Researcher: How does a small protein grip a helical surface where greasy patches lie among charged side chains? It has to cover the former without stranding the latter away from water. Here the target is a HEPN domain-containing protein from Bacteroidota, and its partner is a 67-residue minibinder.

Target sequence: MKDNVIKIPANDIEINLYCFLGEALLKTQMAEQALSHSITLKMNPAETKERADEFLKQNQSYTFGHAIKIAIKEQLYSSSLQDSLNDFLKQRNWLVHKVICGNEENLNVENIKEELFHKIKSISDNAENIQRLIEYDLIEFCSSQGKNMSEICKLLKLQEQGLRIRKQ

Starting binder: MKTLTVTMVKPSGEIVGEVIVDYLEEALEHALRAAVALLGNKILQKLYDLVVEDEEDEEVEIIVEES

Predicted starting complex, target first:
Amino acid sequence: MKDNVIKIPANDIEINLYCFLGEALLKTQMAEQALSHSITLKMNPAETKERADEFLKQNQSYTFGHAIKIAIKEQLYSSSLQDSLNDFLKQRNWLVHKVICGNEENLNVENIKEELFHKIKSISDNAENIQRLIEYDLIEFCSSQGKNMSEICKLLKLQEQGLRIRKQ
Amino acid sequence: MKTLTVTMVKPSGEIVGEVIVDYLEEALEHALRAAVALLGNKILQKLYDLVVEDEEDEEVEIIVEES
Repeated sequence: MKDNVIKIPANDIEINLYCFLGEALLKTQMAEQALSHSITLKMNPAETKERADEFLKQNQSYTFGHAIKIAIKEQLYSSSLQDSLNDFLKQRNWLVHKVICGNEENLNVENIKEELFHKIKSISDNAENIQRLIEYDLIEFCSSQGKNMSEICKLLKLQEQGLRIRKQ
Repeated sequence: MKTLTVTMVKPSGEIVGEVIVDYLEEALEHALRAAVALLGNKILQKLYDLVVEDEEDEEVEIIVEES
């Protein structure tokens, strides 16, 4: 058997593209998770944890677009937050459906342009912002229901500030 | 290959959430931002449990480690 397999490492541009795409996709999924949890808690059809978990699982099975339609129908969010969700849905659909299939030359290392990275980063930043907006809206809702959210709010503020690695 | 670990612990030492990200050194900034997003999901799960199980909010600390 021949041992002539040659490994060629990806160059820095290709690695950066995959990192940008991976981050944007991950943050998009986290925003979707925040939406499904918010819908579940704000519509609160359940009298037990078991029924709440079933409703959450159902909401998590929906596409992001379907979940946004539910939020509109049930009037769950302010017009400002709903508009932000509608705008983000367009970006999410481009990221999931168009970044590769509609732009195959964008994945060619010699044709990768800085504007592609900026667009992916913009989606990544907006996904983070959407998650944060949903989480703060949910905290205010739960607080209005008598729940003490003080430690959750502290944790979200730490998340908002980002993480740093201390070297000693 | 390096590992970033972010851990949420109660004062008792009980781990209530953990995020682990493996990364290439040149991707450190992306790994940090990914860890933040995943931490947000753990916080969301804690919020959900507090509401659904009617539990009291408990103090939690965040510990960040690189290995």

Modeller: All the structures and binding outcomes here are computed, and none is measured. Each variant is compared with the parent sequence, the best design up to that point. Mutations are always in the binder.

Researcher: What does E58->R do?

Modeller: It is predicted to weaken binding. The loop residue E58 only grazes target E151, and the arginine variant has no reliable placement, so contacts cannot explain the loss.

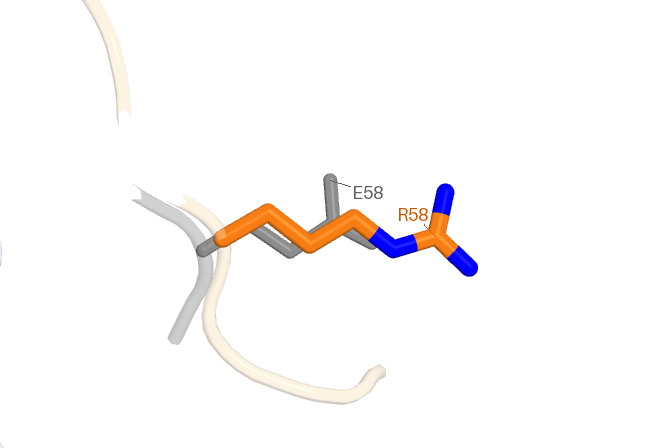
E58->R, with the old side chain gray and the new one orange; target residues, blue in other close-ups, are too distant to appear. In every panel, a dashed line is a polar contact in that particular model; a bond that most other predictions lack is treated as absent in the text.

Researcher: And A34->V, in the helix?

Modeller: Predicted affinity increases, and V34 joins the parent sequence. Alanine hardly reaches target L26, whereas valine rests against both L26 and E23, probably filling spare room with its extra methyl groups. Binder D57 also gains a hydrogen bond to target S150.

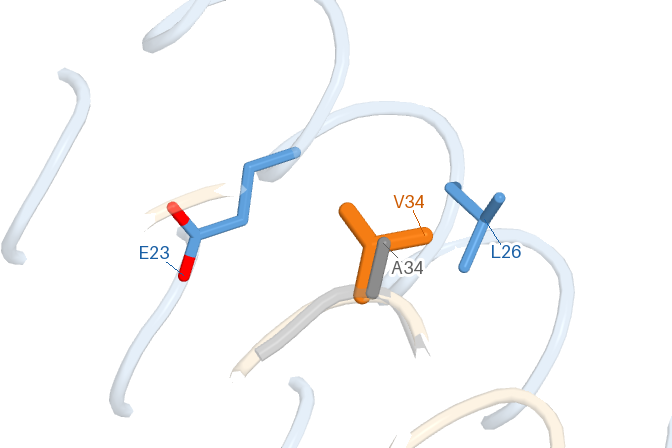
A34->V beside target E23 and L26.

Researcher: What about E26->A?

Modeller: It comes out far behind in the prediction. This loop glutamate has no lasting contact with the target, and the variant cannot be placed with confidence, leaving the cause unclear.

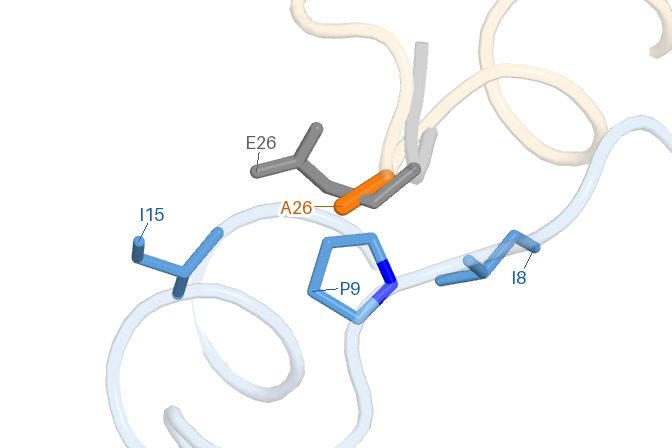
E26->A with target I8, P9 and I15.

Researcher: How does L4->Y fare?

Modeller: It is predicted to impair binding severely. L4, on the first strand, lightly brushes target I165. Tyrosine might be too bulky there, but no trustworthy model of that complex supports the guess.

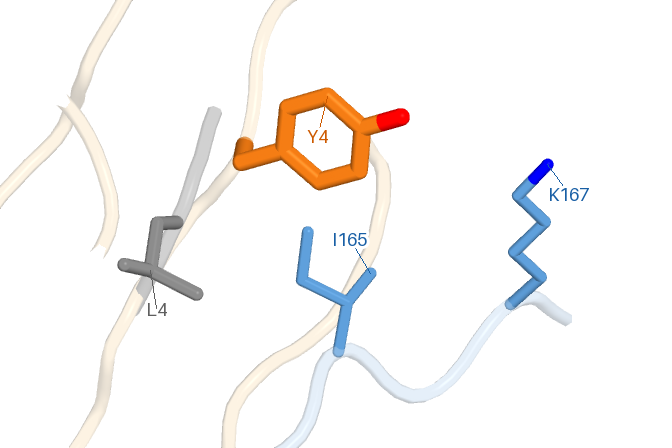
L4->Y near target I165 and K167.

Researcher: What happens with L50->R?

Modeller: Predicted affinity decreases. Leucine, in the helix, skims target K147, N148 and M149. Arginine hydrogen-bonds to the N148 backbone, but binder D57 loses its bond to the backbone of target E151. The exchange may be a poor one, despite added packing elsewhere.

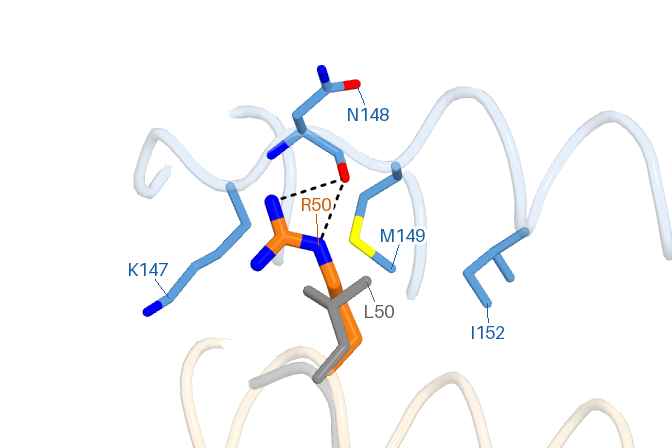
L50->R with target K147, N148, M149 and I152.

Researcher: Suppose V36->N and D57->P come together?

Modeller: The pair is predicted to strengthen binding, and both are kept. In the helix, N36 retains valine's backbone hydrogen bond to target Q159 and adds one to that residue's backbone. In the loop, P57 gives up aspartate's hydrogen bonds to target S150 and E151 but still leans on N148. The new bond or a stiffer loop could be responsible; neither mutation is tested alone.

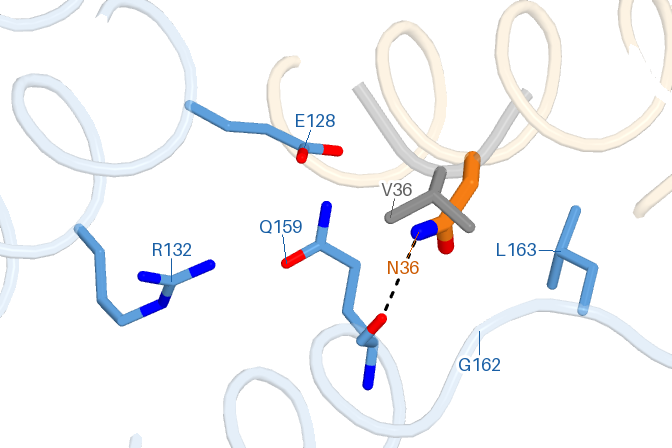
V36->N with target residues including Q159, G162 and L163.

Researcher: What follows from Y48->M?

Modeller: That variant is inferior by the score. From the helix, tyrosine lies against target H37, L41, A52 and L56, and hydrogen-bonds to D53 and the backbone of A52 and D53. Methionine preserves that packing without the bonds, which suggests the hydroxyl matters.

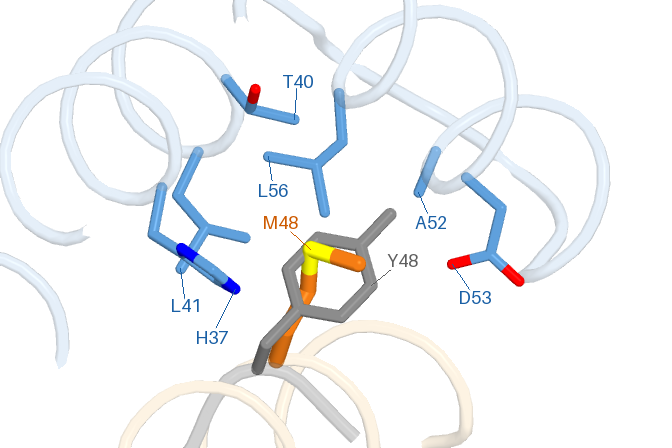
Y48->M among target H37, T40, L41, A52, D53 and L56.

Researcher: And its neighbour, L47->M?

Modeller: Predicted binding is about the same, so leucine stays. It contacts target L138 and I152; methionine also reaches E135, I139 and M149, with no evident benefit.

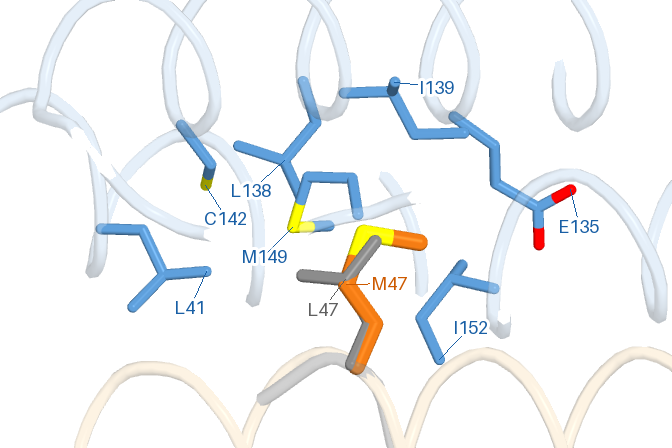
L47->M with target residues including E135, L138, I139, M149 and I152.

Researcher: What does K46->Y change?

Modeller: It comes out ahead in the prediction and enters the parent sequence. Both side chains extend from the helix onto target I152 and L155, and an aromatic ring plausibly suits that hydrophobic patch better than a flexible, charged lysine. Binder L50 also gains contact with target I152, while binder E53 loses its salt bridge to target K49.

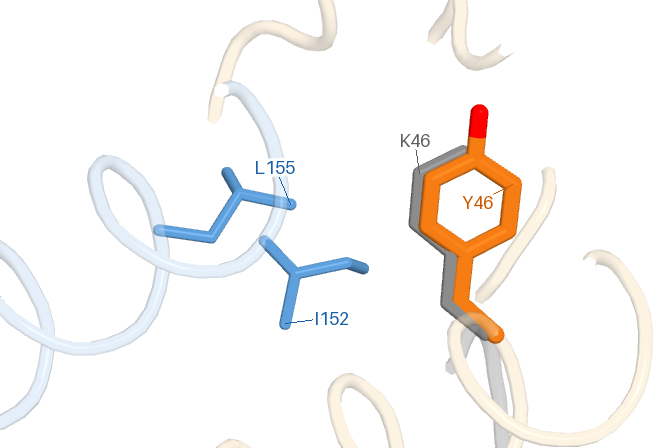
K46->Y against target I152 and L155.

Researcher: How about A37->Y with L44->F?

Modeller: Together they are predicted to weaken binding. A37 touches target K27, while tyrosine hydrogen-bonds to E23 and K27 and also covers L26 and M30. F44 keeps leucine's contacts with target A34 and H37, adding E135 and L138. However, binder H30, R33 and L38 lose packing, so the rings may displace their helix neighbours. Neither can be blamed individually.

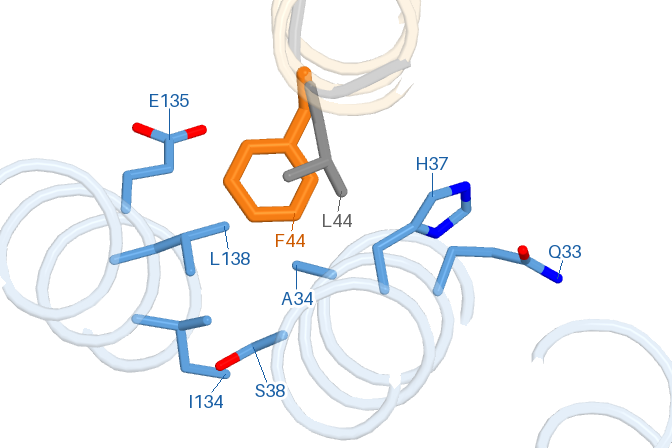
L44->F with target residues including A34, H37, E135 and L138.

Researcher: And A35->R?

Modeller: Predicted affinity decreases sharply. Either residue only just reaches target L163, but along the helix, binder A37, L38 and L44 lose contact with target K27, L26 and H37, respectively. Perhaps the long, charged side chain disturbs how the helix sits.

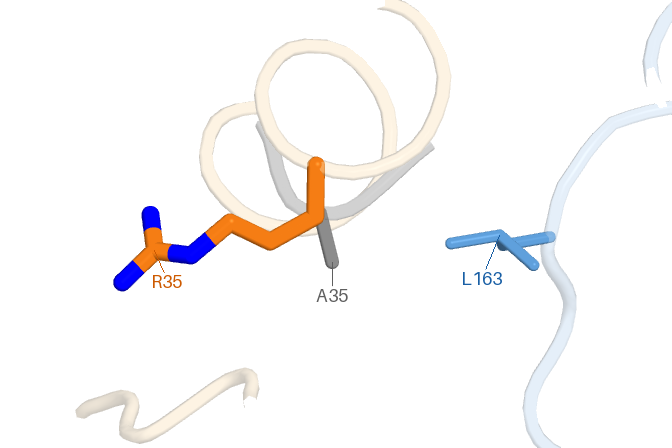
A35->R near target L163.

Researcher: What if L44->T accompanies L47->M?

Modeller: The variant is about level by the score, and neither is kept. T44 loses leucine's contact with target A34, retains H37 and hydrogen-bonds to E135, possibly an even trade. M47 meets target L138, M149 and I152, as leucine does in this parent sequence.

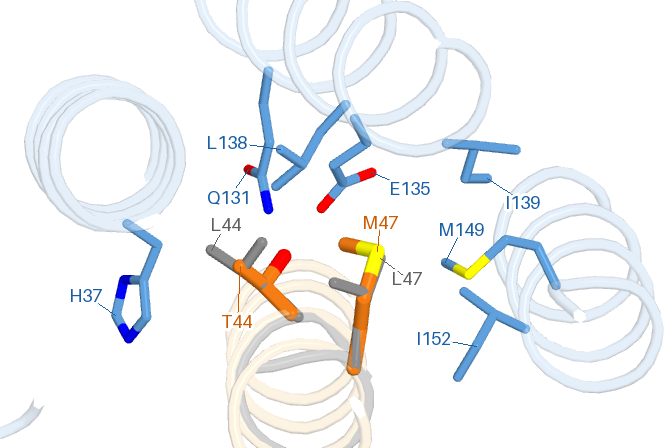
L44->T and L47->M with target residues including H37, E135, L138, M149 and I152.

Researcher: And L39->Y with L44->E?

Modeller: They are predicted to impair binding greatly. Y39 loses leucine's contact with target Q159. E44 keeps the packing and hydrogen-bonds to target Q131, but sits near the negative E135. The binder shifts, and its N36 loses its hydrogen bonds to target Q159. Charge repulsion may contribute, though the two helix mutations cannot be separated.

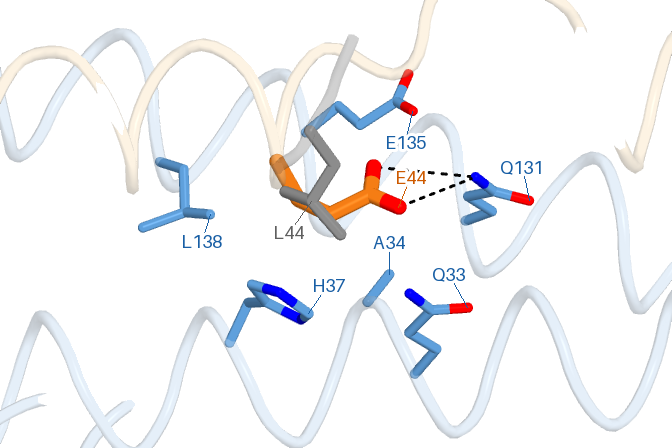
L44->E with target residues including A34, H37, Q131 and E135.

Researcher: What is the effect of E53->S?

Modeller: Predicted affinity hardly moves, and E53 stays. At the end of the helix, glutamate rests against target K49, which serine only grazes. Their salt bridge is already absent in the parent sequence, so there may be little to lose.

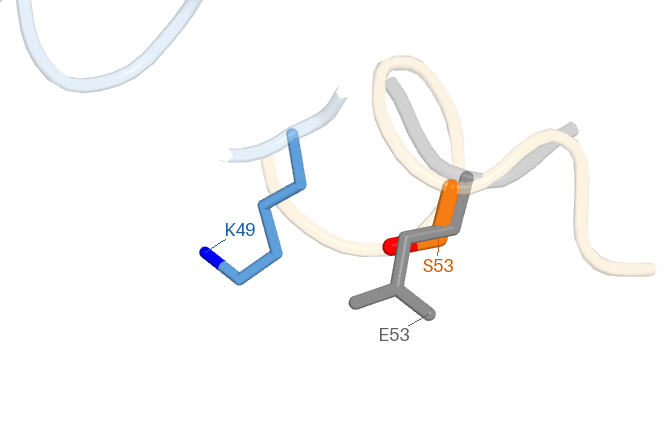
E53->S beside target K49.

Researcher: What about E58->D?

Modeller: It roughly ties in the prediction and is not adopted. Both acids make only glancing contact with target E151. Shortening this loop residue seems tolerated, unlike replacing it with arginine.

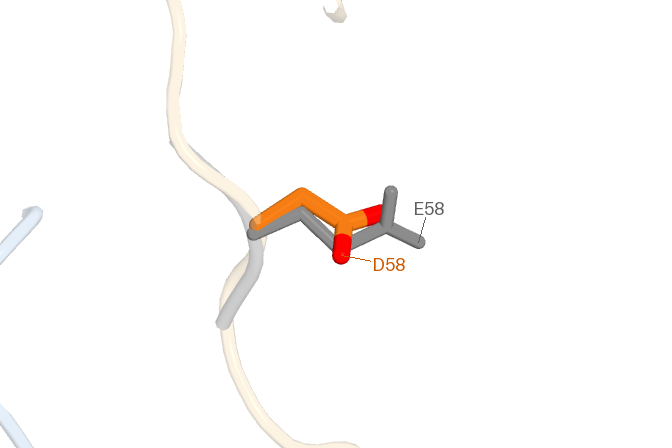
E58->D, with no target residue near enough to show.

Researcher: How does R33->N compare?

Modeller: Predicted binding is essentially unchanged, so R33 remains. This helix arginine forms a salt bridge with target E23 but lies near the positive K27. Asparagine hydrogen-bonds to E23 instead, perhaps giving up attraction and repulsion in similar measure.

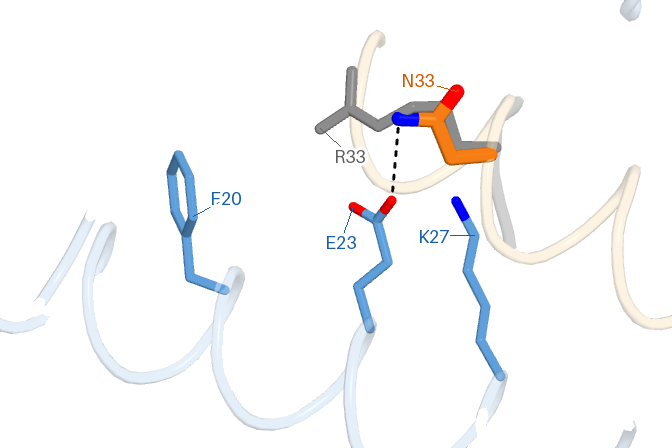
R33->N with target F20, E23 and K27.

Researcher: And L47->M alone, now that Y46 is present?

Modeller: Again it is about even by the score, and leucine stays. Both residues contact target L138, M149 and I152. This also suggests that L44->T is close to neutral in the earlier pairing.

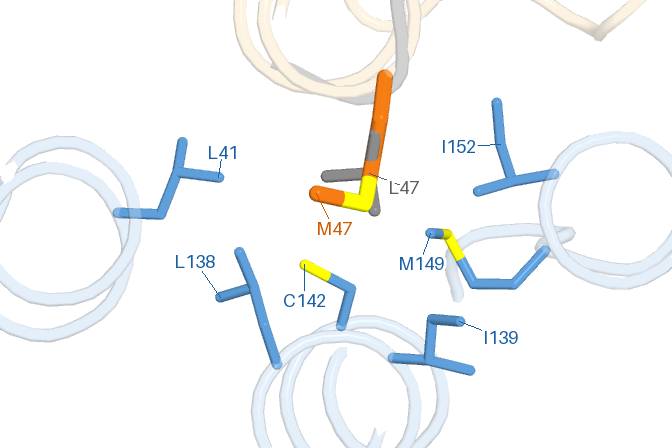
L47->M with target residues including L138, M149 and I152.

Researcher: What do R33->K and L38->W do together?

Modeller: They leave predicted affinity much as it is, and neither is carried forward. K33 still touches target E23 but lacks arginine's salt bridge. Further along the helix, W38 lies on target M30, where leucine lies on L26. Gains and losses may cancel.

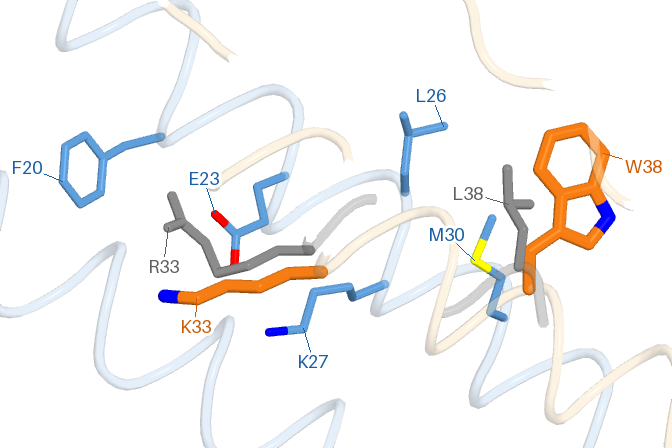
R33->K and L38->W with target F20, E23, L26, K27 and M30.

Researcher: Which design ranks highest overall?

Modeller: The one carrying A34->V, V36->N, K46->Y and D57->P. It is far superior to the start by the score, and its interface is modelled with confidence.

Final binder: MKTLTVTMVKPSGEIVGEVIVDYLEEALEHALRVANALLGNKILQYLYDLVVEDEEPEEVEIIVEES

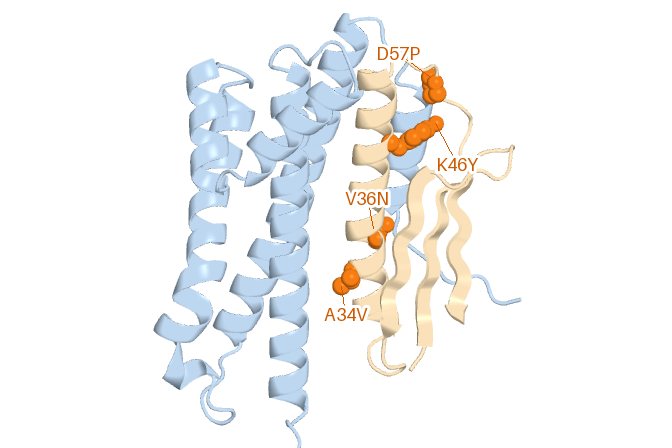
The whole final complex, with the target pale blue, the binder pale orange and side chains that differ from the start as orange spheres.

Researcher: So what does this target want from a binder?

Modeller: The predictions favor a helix with hydrophobic side chains supported by well-placed hydrogen bonds. Binder I43, Y46 and L47 cover the target patch around L138, I152 and L155, with tyrosine preferred to lysine at 46 and methionine acceptable at 47. Valine at 34 suits target L26, and tyrosine at 48 both packs near target H37 and bonds to D53. Binder N36, facing target Q159, and P57 are favored as a pair.

Binder position 33 accepts arginine or asparagine opposite target E23, and 44 takes leucine or, apparently, threonine. The predictions argue against arginine at 35, 50 or 58, tyrosine at 4, alanine at 26 and methionine at 48, and against pairing Y37 with F44 or Y39 with E44. Extra contacts do not guarantee better predicted binding, and residues that scarcely meet the target can still be costly to change.